Substitutions in a minibinder against a cupin domain protein

The target is a cupin domain-containing protein from Sphaerobacter thermophilus.

Target sequence: MTEFLLTPSGERRLQVIESHIEPGGGSGDGLYSLPADAEFVHVIAGRLDIEVEGNHYHLTAGDSLTFPARSPHCWRNPSADEVTHVIWVLAPSPW

Starting binder sequence: QNLAERFKIILVDSPEDAIKFRAEFRDRDGRERAVDVDIPKNLPLGQAWFKARIQLARLIERALQ

Computed backbone of the complex, before any changes:
């Protein structure tokens, strides 16, 4: 995976990240939580599977999901051959 | 000020007990630079990326002072 931090260093109101997720790439084994209130994802291209608190979401280009960042979650690019492009937002940023 | 160049962050190595992340950025003189952090492998990868991002952003801020 490659990430691009799109918000300036020290910005505490939000953090915006662009991610390029290789085929089969993901958040790893197990669920995790982040120390923020909201997490938002928007799919620019490709597919993204997300589990949040036991609910499963299958996102494609143009889809968005907003969920509590502290909720246990994980994600993966389910494609065998396509890169997924997404934007993540965390608010507030734990800077 | 608030105009930000995007900082590229990549995973560059996975030694046995750590994951090495690198941020690439441009300094105030326009030179290309890089900084690295090591994150313990005992975390979910998504959380490791989150921790790396925060530490790298702080290192970039210090390098730009």
């Amino acid at each position: 995976m490659t990430e691009f931090l799109l918000t300036p260093s020290g910005e505490r109101r939000l953090q915006v990240i662009e991610s390029h997720i290789e085929p089969g790439g993901g958040s790893g084994d197990g669920l995790y939580s982040l120390p923020a209130d909201a997490e938002f994802v928007h799919v620019i291209a490709g597919r993204l599977d997300i589990e949040v608190e036991g609910n499963h979401y299958h996102l494609t280009a143009g889809d968005s999901l907003t969920f509590p960042a502290r909720s246990p979650h994980c994600w993966r690019n389910p494609s065998a051959d396509e890169v997924t492009h997404v934007i993540w937002v965390l608010a507030p940023s734990p800077w | 000020q608030n105009l930000a160049e995007r900082f590229k962050i990549i995973l560059v190595d996975s030694p046995e007990d750590a994951i090495k992340f690198r941020a690439e950025f441009r300094d105030r003189d326009g030179r290309e630079r890089a900084v690295d952090v090591d994150i313990p492998k005992n975390l979910p990868l998504g959380q490791a990326w989150f921790k790396a991002r925060i530490q790298l952003a702080r290192l970039i801020e210090r390098a730009l002072q």

All structures and binding effects described here are computed predictions that experiments would have to confirm.

1. The first round tests R6->I/I9->H. The binder's loop residue R6 lies against target F4 and L6 and forms a salt bridge with E18, while its strand residue I9 pairs backbones with target E3. Computed binding goes down sharply, and no reliable pose emerges. Losing the charge pair or placing a polar ring in the strand could be responsible.

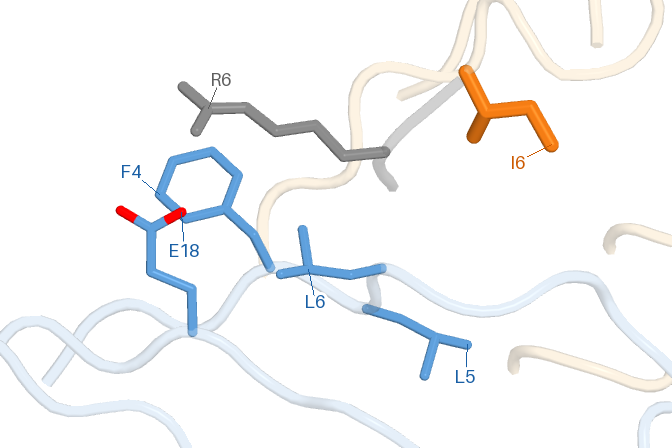
R6->I near target F4, L6 and E18, with the variant laid onto the earlier pose (old side chain gray, new orange, target blue). In every panel, a dashed line is a polar contact in that particular model; a bond that most other predictions lack is treated as absent in the text.

2. In Q1->S/I9->V, the free N-terminal residue changes along with the strand residue paired with target E3. Computed binding holds steady, so the starting design remains the parent sequence. V9 keeps the backbone hydrogen bond, as suits a strand-favoring residue, and S1 grazes target P8.

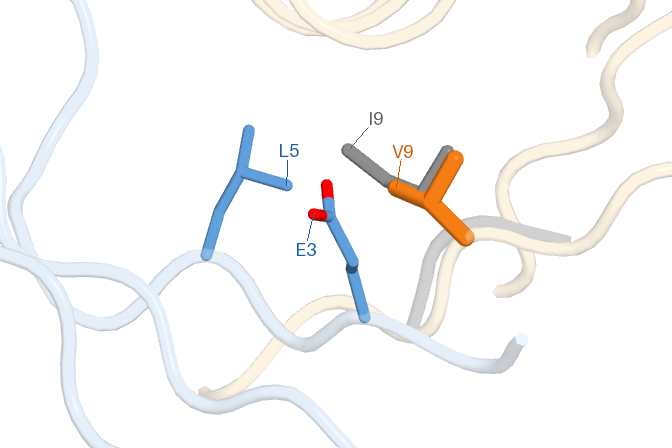
I9->V beside target E3 and L5.

3. Next comes D36->E/A57->V. Strand residue D36 has no lasting target contact; helical A57 touches target W95 and hydrogen-bonds through its backbone to S9. Computed binding is essentially unchanged. V57 rests against both target residues without that bond, perhaps an even trade.

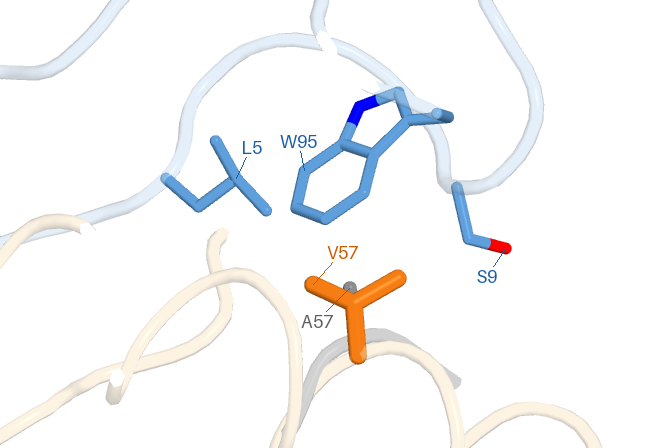
A57->V among target L5, S9 and W95.

4. L11->E/A57->L alters a strand residue that brushes target M1, and again the alanine beside target S9 and W95. Computed binding stays level. L57 additionally reaches target L5, suggesting room for a larger nonpolar group, while E11 remains peripheral.

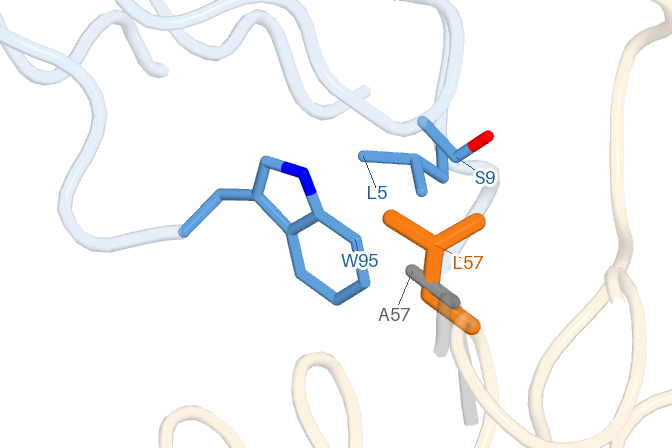
A57->L with target L5, S9 and W95.

5. This round combines E5->D/L11->Y/R53->K. The first two positions skim target L5 and M1, respectively; helical R53 forms a salt bridge with target E3, hydrogen-bonds to Q15 and touches I17. Computed binding barely moves. K53 keeps the salt bridge but lies against target L5 and W95, so the positive charge may matter more than arginine's particular contacts.

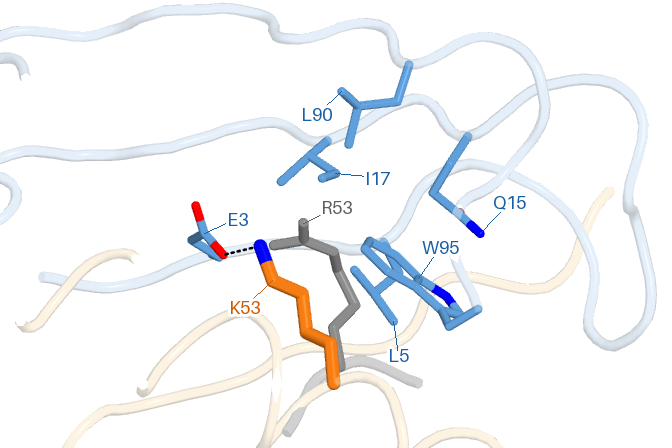
R53->K amid target E3, L5, Q15, I17 and W95.

6. E5->R/L45->P/R53->M changes the marginal loop residue, a helix residue backbone-bonded to target S27, and the partner of target E3. Computed binding goes down, leaving the pose uncertain. Methionine cannot form a salt bridge and proline has no amide hydrogen to donate; either could contribute.

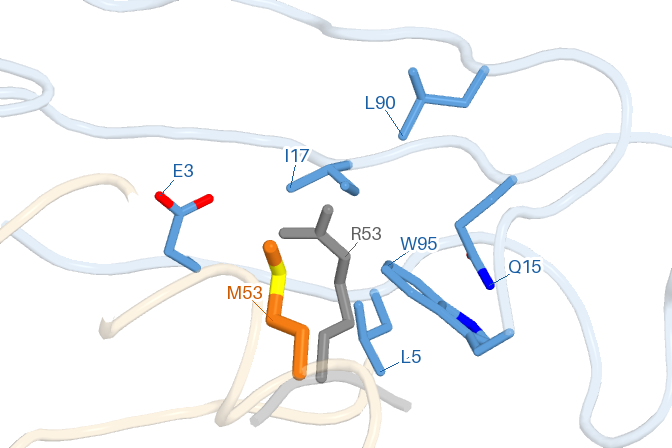
R53->M near target E3, Q15 and I17.

7. In F7->N/I54->L, the loop phenylalanine both touches and backbone-bonds to target L5, and the helical isoleucine meets target P94. Computed binding is about the same. N7 retains only the backbone bond, and L54 shifts to target W95. The phenyl ring appears dispensable.

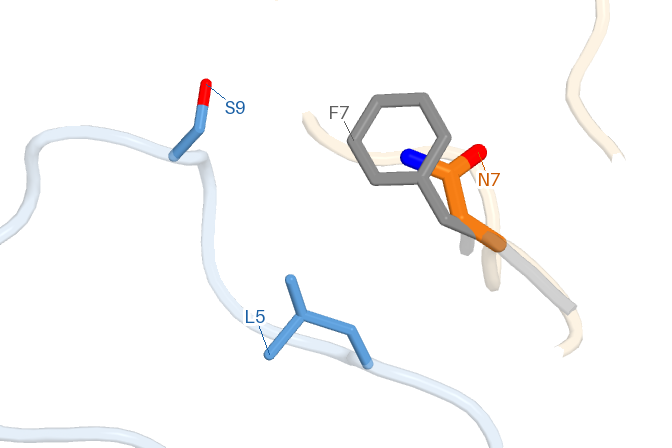
F7->N beside target L5 and S9.

8. G46->D/R53->P/I54->Y replaces three helix residues: the glycine backbone-bonded to target S27, the arginine paired with target E3, and the isoleucine against target P94. Computed binding goes down steeply, with no dependable pose. A mid-helix proline probably distorts the backbone as well as removing the charge, though crowding by D46 or Y54 is also possible.

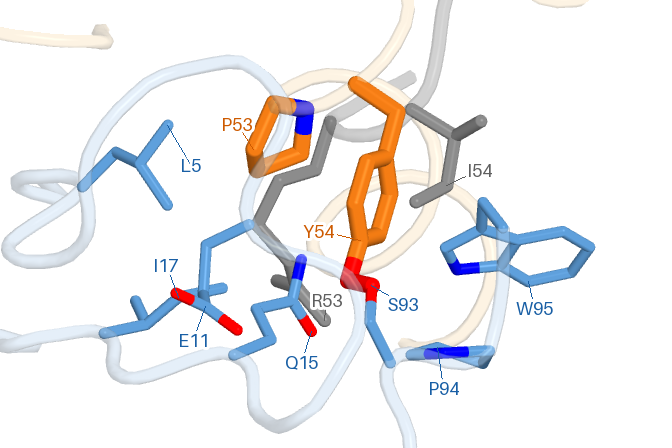
I54->Y and R53->P near target Q15, I17, P94 and W95.

9. A4->Y/R6->S concerns the N-terminal loop, where A4 touches target P8 and R6 engages target F4, L6 and E18. Computed binding shows no real change. Y4 spreads over target L6, T7 and P8 and hydrogen-bonds to the T7 backbone, while S6 keeps only L6. The E18 salt bridge is either unnecessary or offset by the tyrosine.

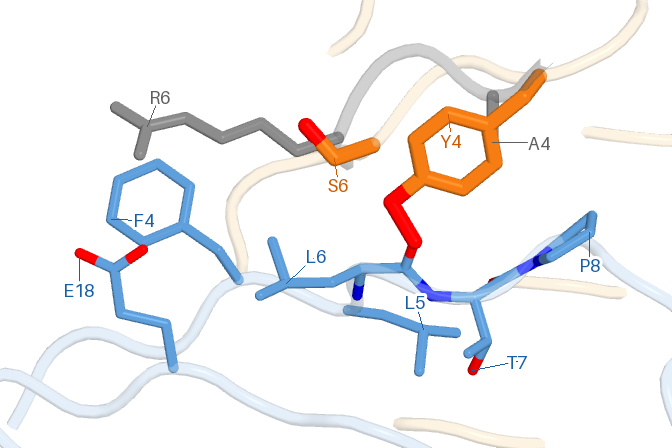
A4->Y and R6->S along target F4, L6, T7, P8 and E18.

10. A4->V/I9->V/R58->E alters the residues meeting target P8, E3 and W95, respectively. Computed binding goes down and the pose becomes unreliable. Since V9 is tolerated in round 2, suspicion falls on the others, particularly E58: an acid is generally less suited than arginine to a tryptophan face.

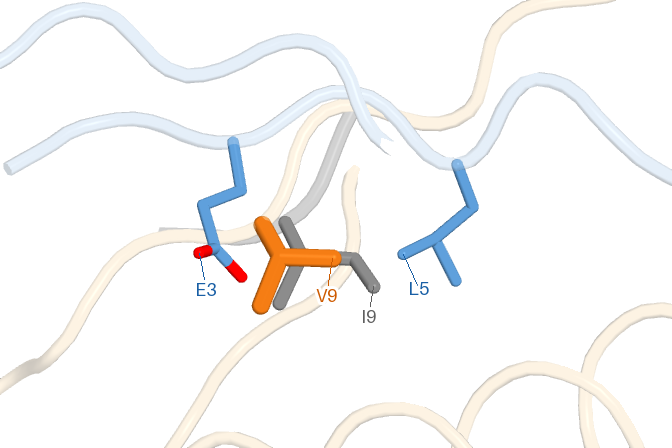
I9->V next to target E3 and L5.

11. A4->V/Q47->L pairs the same substitution near target P8 with one at a helical glutamine that touches target Y32 and hydrogen-bonds to the S33 backbone. Computed binding holds. V4 loses steady contact and L47 keeps only Y32, so neither lost interaction seems essential. This also strengthens the case against E58 in round 10.

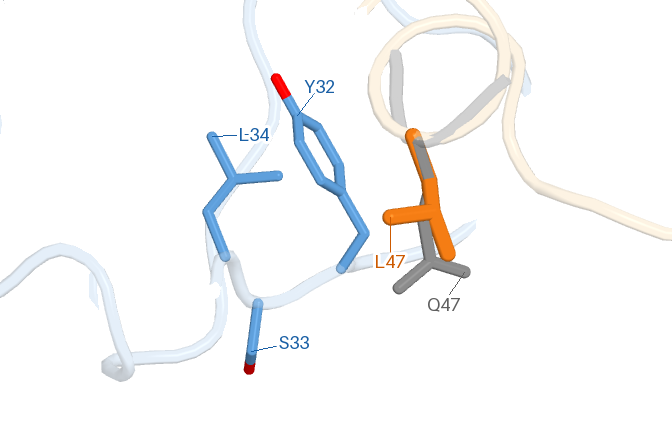
Q47->L beside target Y32, S33 and L34.

12. L3->P/R6->Y/F7->W reworks the N-terminal loop, where L3 has no stable contact, R6 pairs with target E18 and F7 lies on target L5. Computed binding goes down, and no trustworthy pose is found. Proline might constrain the loop or tyrosine might poorly replace arginine, but the effects cannot be separated.

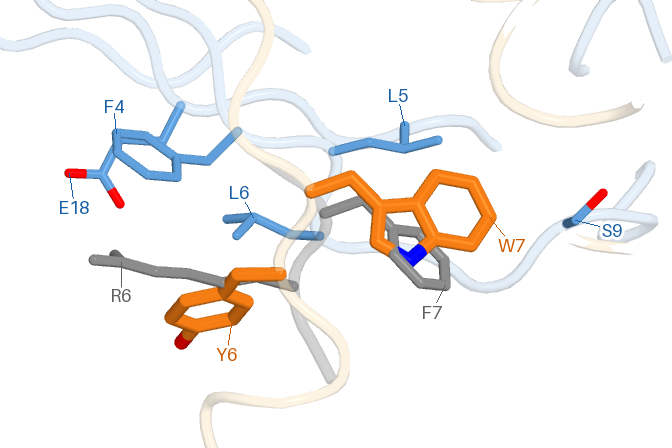
F7->W and R6->Y near target F4, L5, L6, S9 and E18.

13. Q47->F/W49->H changes the helix residue at target Y32 and S33 and the tryptophan covering target M1 and E3. Computed binding stays much the same. F47 touches target Y32 and L34, while the smaller H49 keeps only M1. Both sites may be permissive, or their effects may cancel.

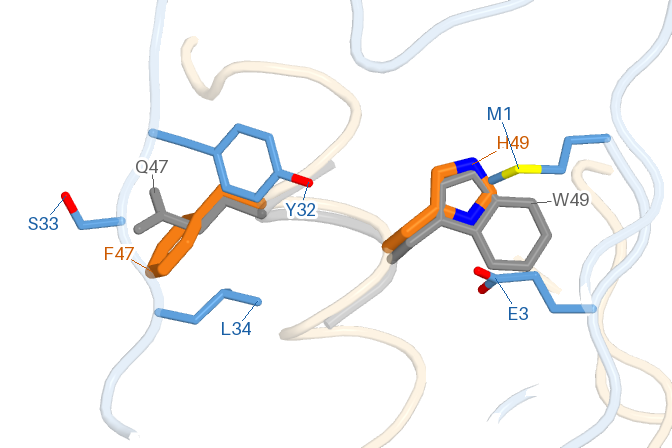
Q47->F and W49->H with target M1, E3, Y32 and L34.

14. In I10->T/E61->D, the strand isoleucine rests on target T2, and the helical glutamate lightly meets target S9 and W95. Computed binding is little altered. T10 preserves the T2 contact, plausibly because it is also beta-branched, and D61 sits against S9.

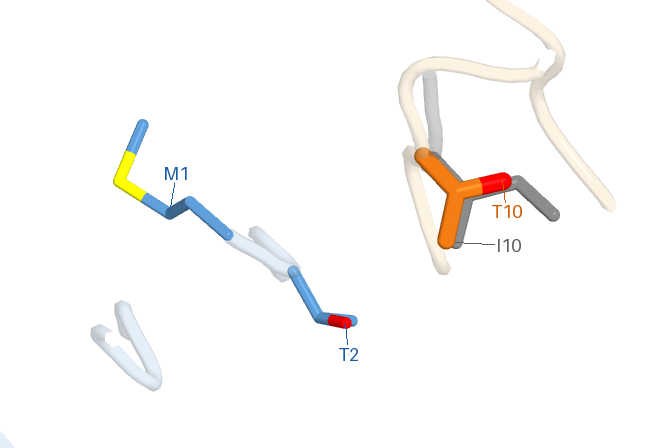
I10->T beside target M1 and T2.

15. F7->W/A57->V revisits the loop residue on target L5 and the helix residue at target S9 and W95. Computed binding goes up markedly, and this variant becomes the parent sequence. W7 keeps its backbone bond to L5 and reaches S9, while V57 rests on W95. Binder A4 gains target L6 and T7, and binder E61 hydrogen-bonds to S9, although R58 leaves W95. Because V57 brings no gain in round 3, the larger ring, alone or together with valine, probably improves the fit around S9.

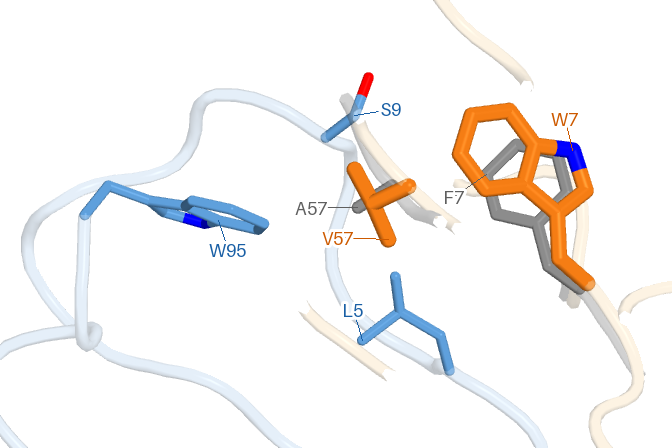
F7->W and A57->V around target L5, S9 and W95.

16. N2->K/R6->G/I54->K is made on the new parent. N2 grazes target P8, R6 engages target F4, L6 and E18, and I54 covers target P94 and W95. Computed binding goes down heavily. G6 loses all those partners, K54 keeps only W95, and binder A4 leaves target T7 and P8. A looser loop and a charge on a nonpolar patch are both plausible causes.

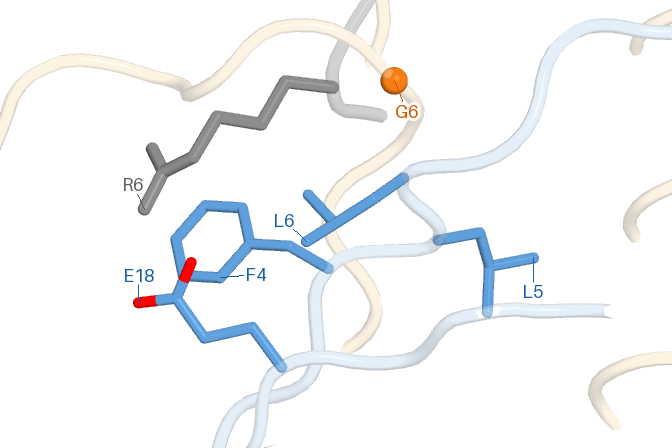
R6->G near target F4, L5, L6 and E18.

17. I9->V/A18->V alters the residue paired with target E3 and an alanine in the second strand with no steady target contact. Computed binding goes down. V9 keeps its backbone bond and touches target L5, while binder A4 loses target L6 and R53 loses its bond to target Q15. Given the earlier tolerance of V9, V18 may disturb the binder's own fold, but the contacts offer no clear explanation.

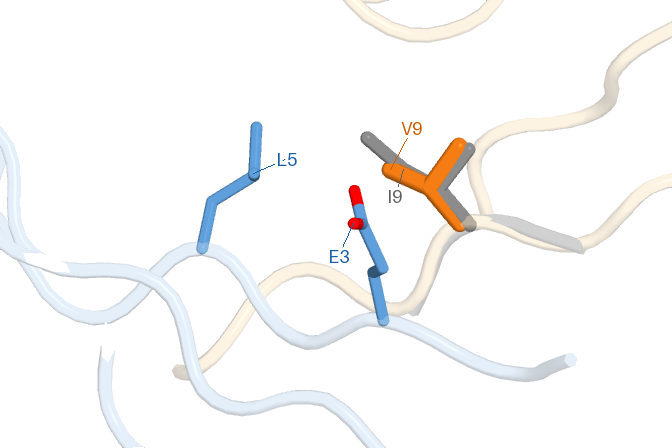
I9->V against target E3 and L5.

18. L3->P/I10->T/A18->V changes a loop residue skimming target P8, the strand residue on target T2, and the same noncontacting alanine. Computed binding goes down substantially. T10 still meets T2, but binder A4 loses target L6, T7 and P8. P3 may redirect the loop; both it and V18 also appear in earlier weakened variants.

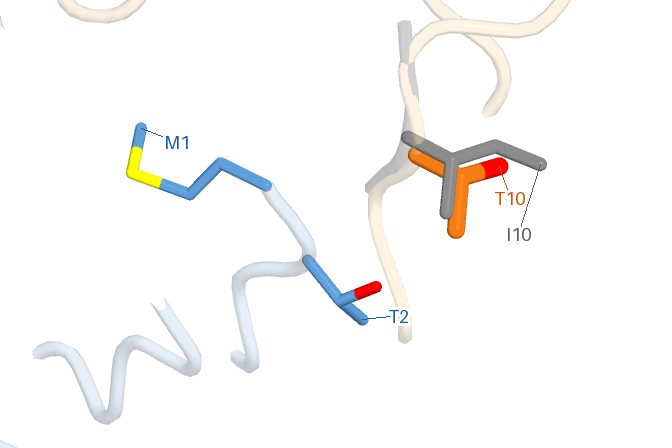
I10->T near target M1 and T2.

19. Q1->S/P44->N/Q47->L changes the free terminus, the loop proline against target Y32, and the glutamine at target Y32 and S33. Computed binding goes up, and the variant becomes the parent sequence. N44 keeps Y32 and adds a hydrogen bond to the target D29 backbone, which proline does not make. S1 and L47 touch the target only lightly and appear earlier in neutral variants, making N44 the likeliest contributor, though it is not tested alone.

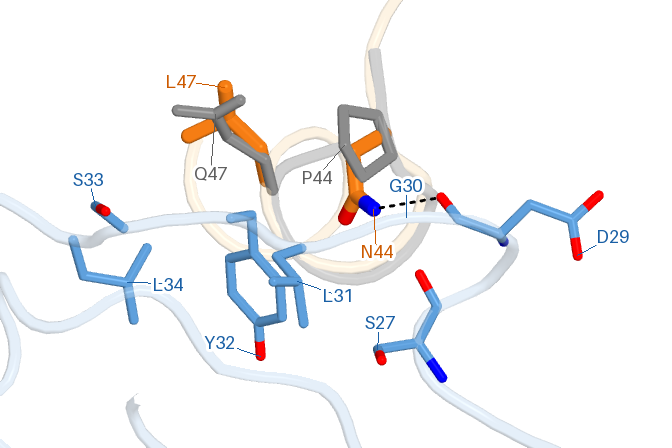
P44->N and Q47->L beside target D29, Y32, S33 and L34.

The best design carries Q1->S/F7->W/P44->N/Q47->L/A57->V, and its computed binding is far above that of the start.

Final binder sequence: SNLAERWKIILVDSPEDAIKFRAEFRDRDGRERAVDVDIPKNLNLGLAWFKARIQLVRLIERALQ

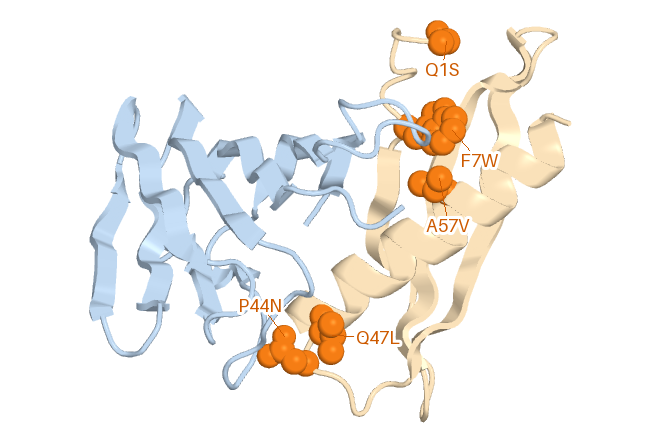
The final complex, with the target pale blue, the binder pale orange and the substituted side chains as orange spheres.

The predictions favor a binder that pairs its backbone with target L5 and E3 through positions 7 and 9, and with target S27 through positions 45 and 46. Among binder side chains, they favor tryptophan at 7 together with valine at 57 around target S9 and W95, a positive charge at 53 for target E3, and asparagine at 44 for the target D29 backbone. Nonpolar groups suit the patch formed by target L34, P35, L90, P94 and W95, which binder I54 and the never-varied F50 cover. Binder positions 11 and 47 accept varied chemistry.

The substitutions to avoid are less certain, since each comes with others. Lower computed binding accompanies proline at binder positions 3, 45 or 53, loss of the charge at 53, valine at 18, lysine or tyrosine at 54, and an acid at 46 or 58. It also accompanies histidine at 9 and isoleucine, tyrosine or glycine at 6, where arginine remains the safer predicted choice.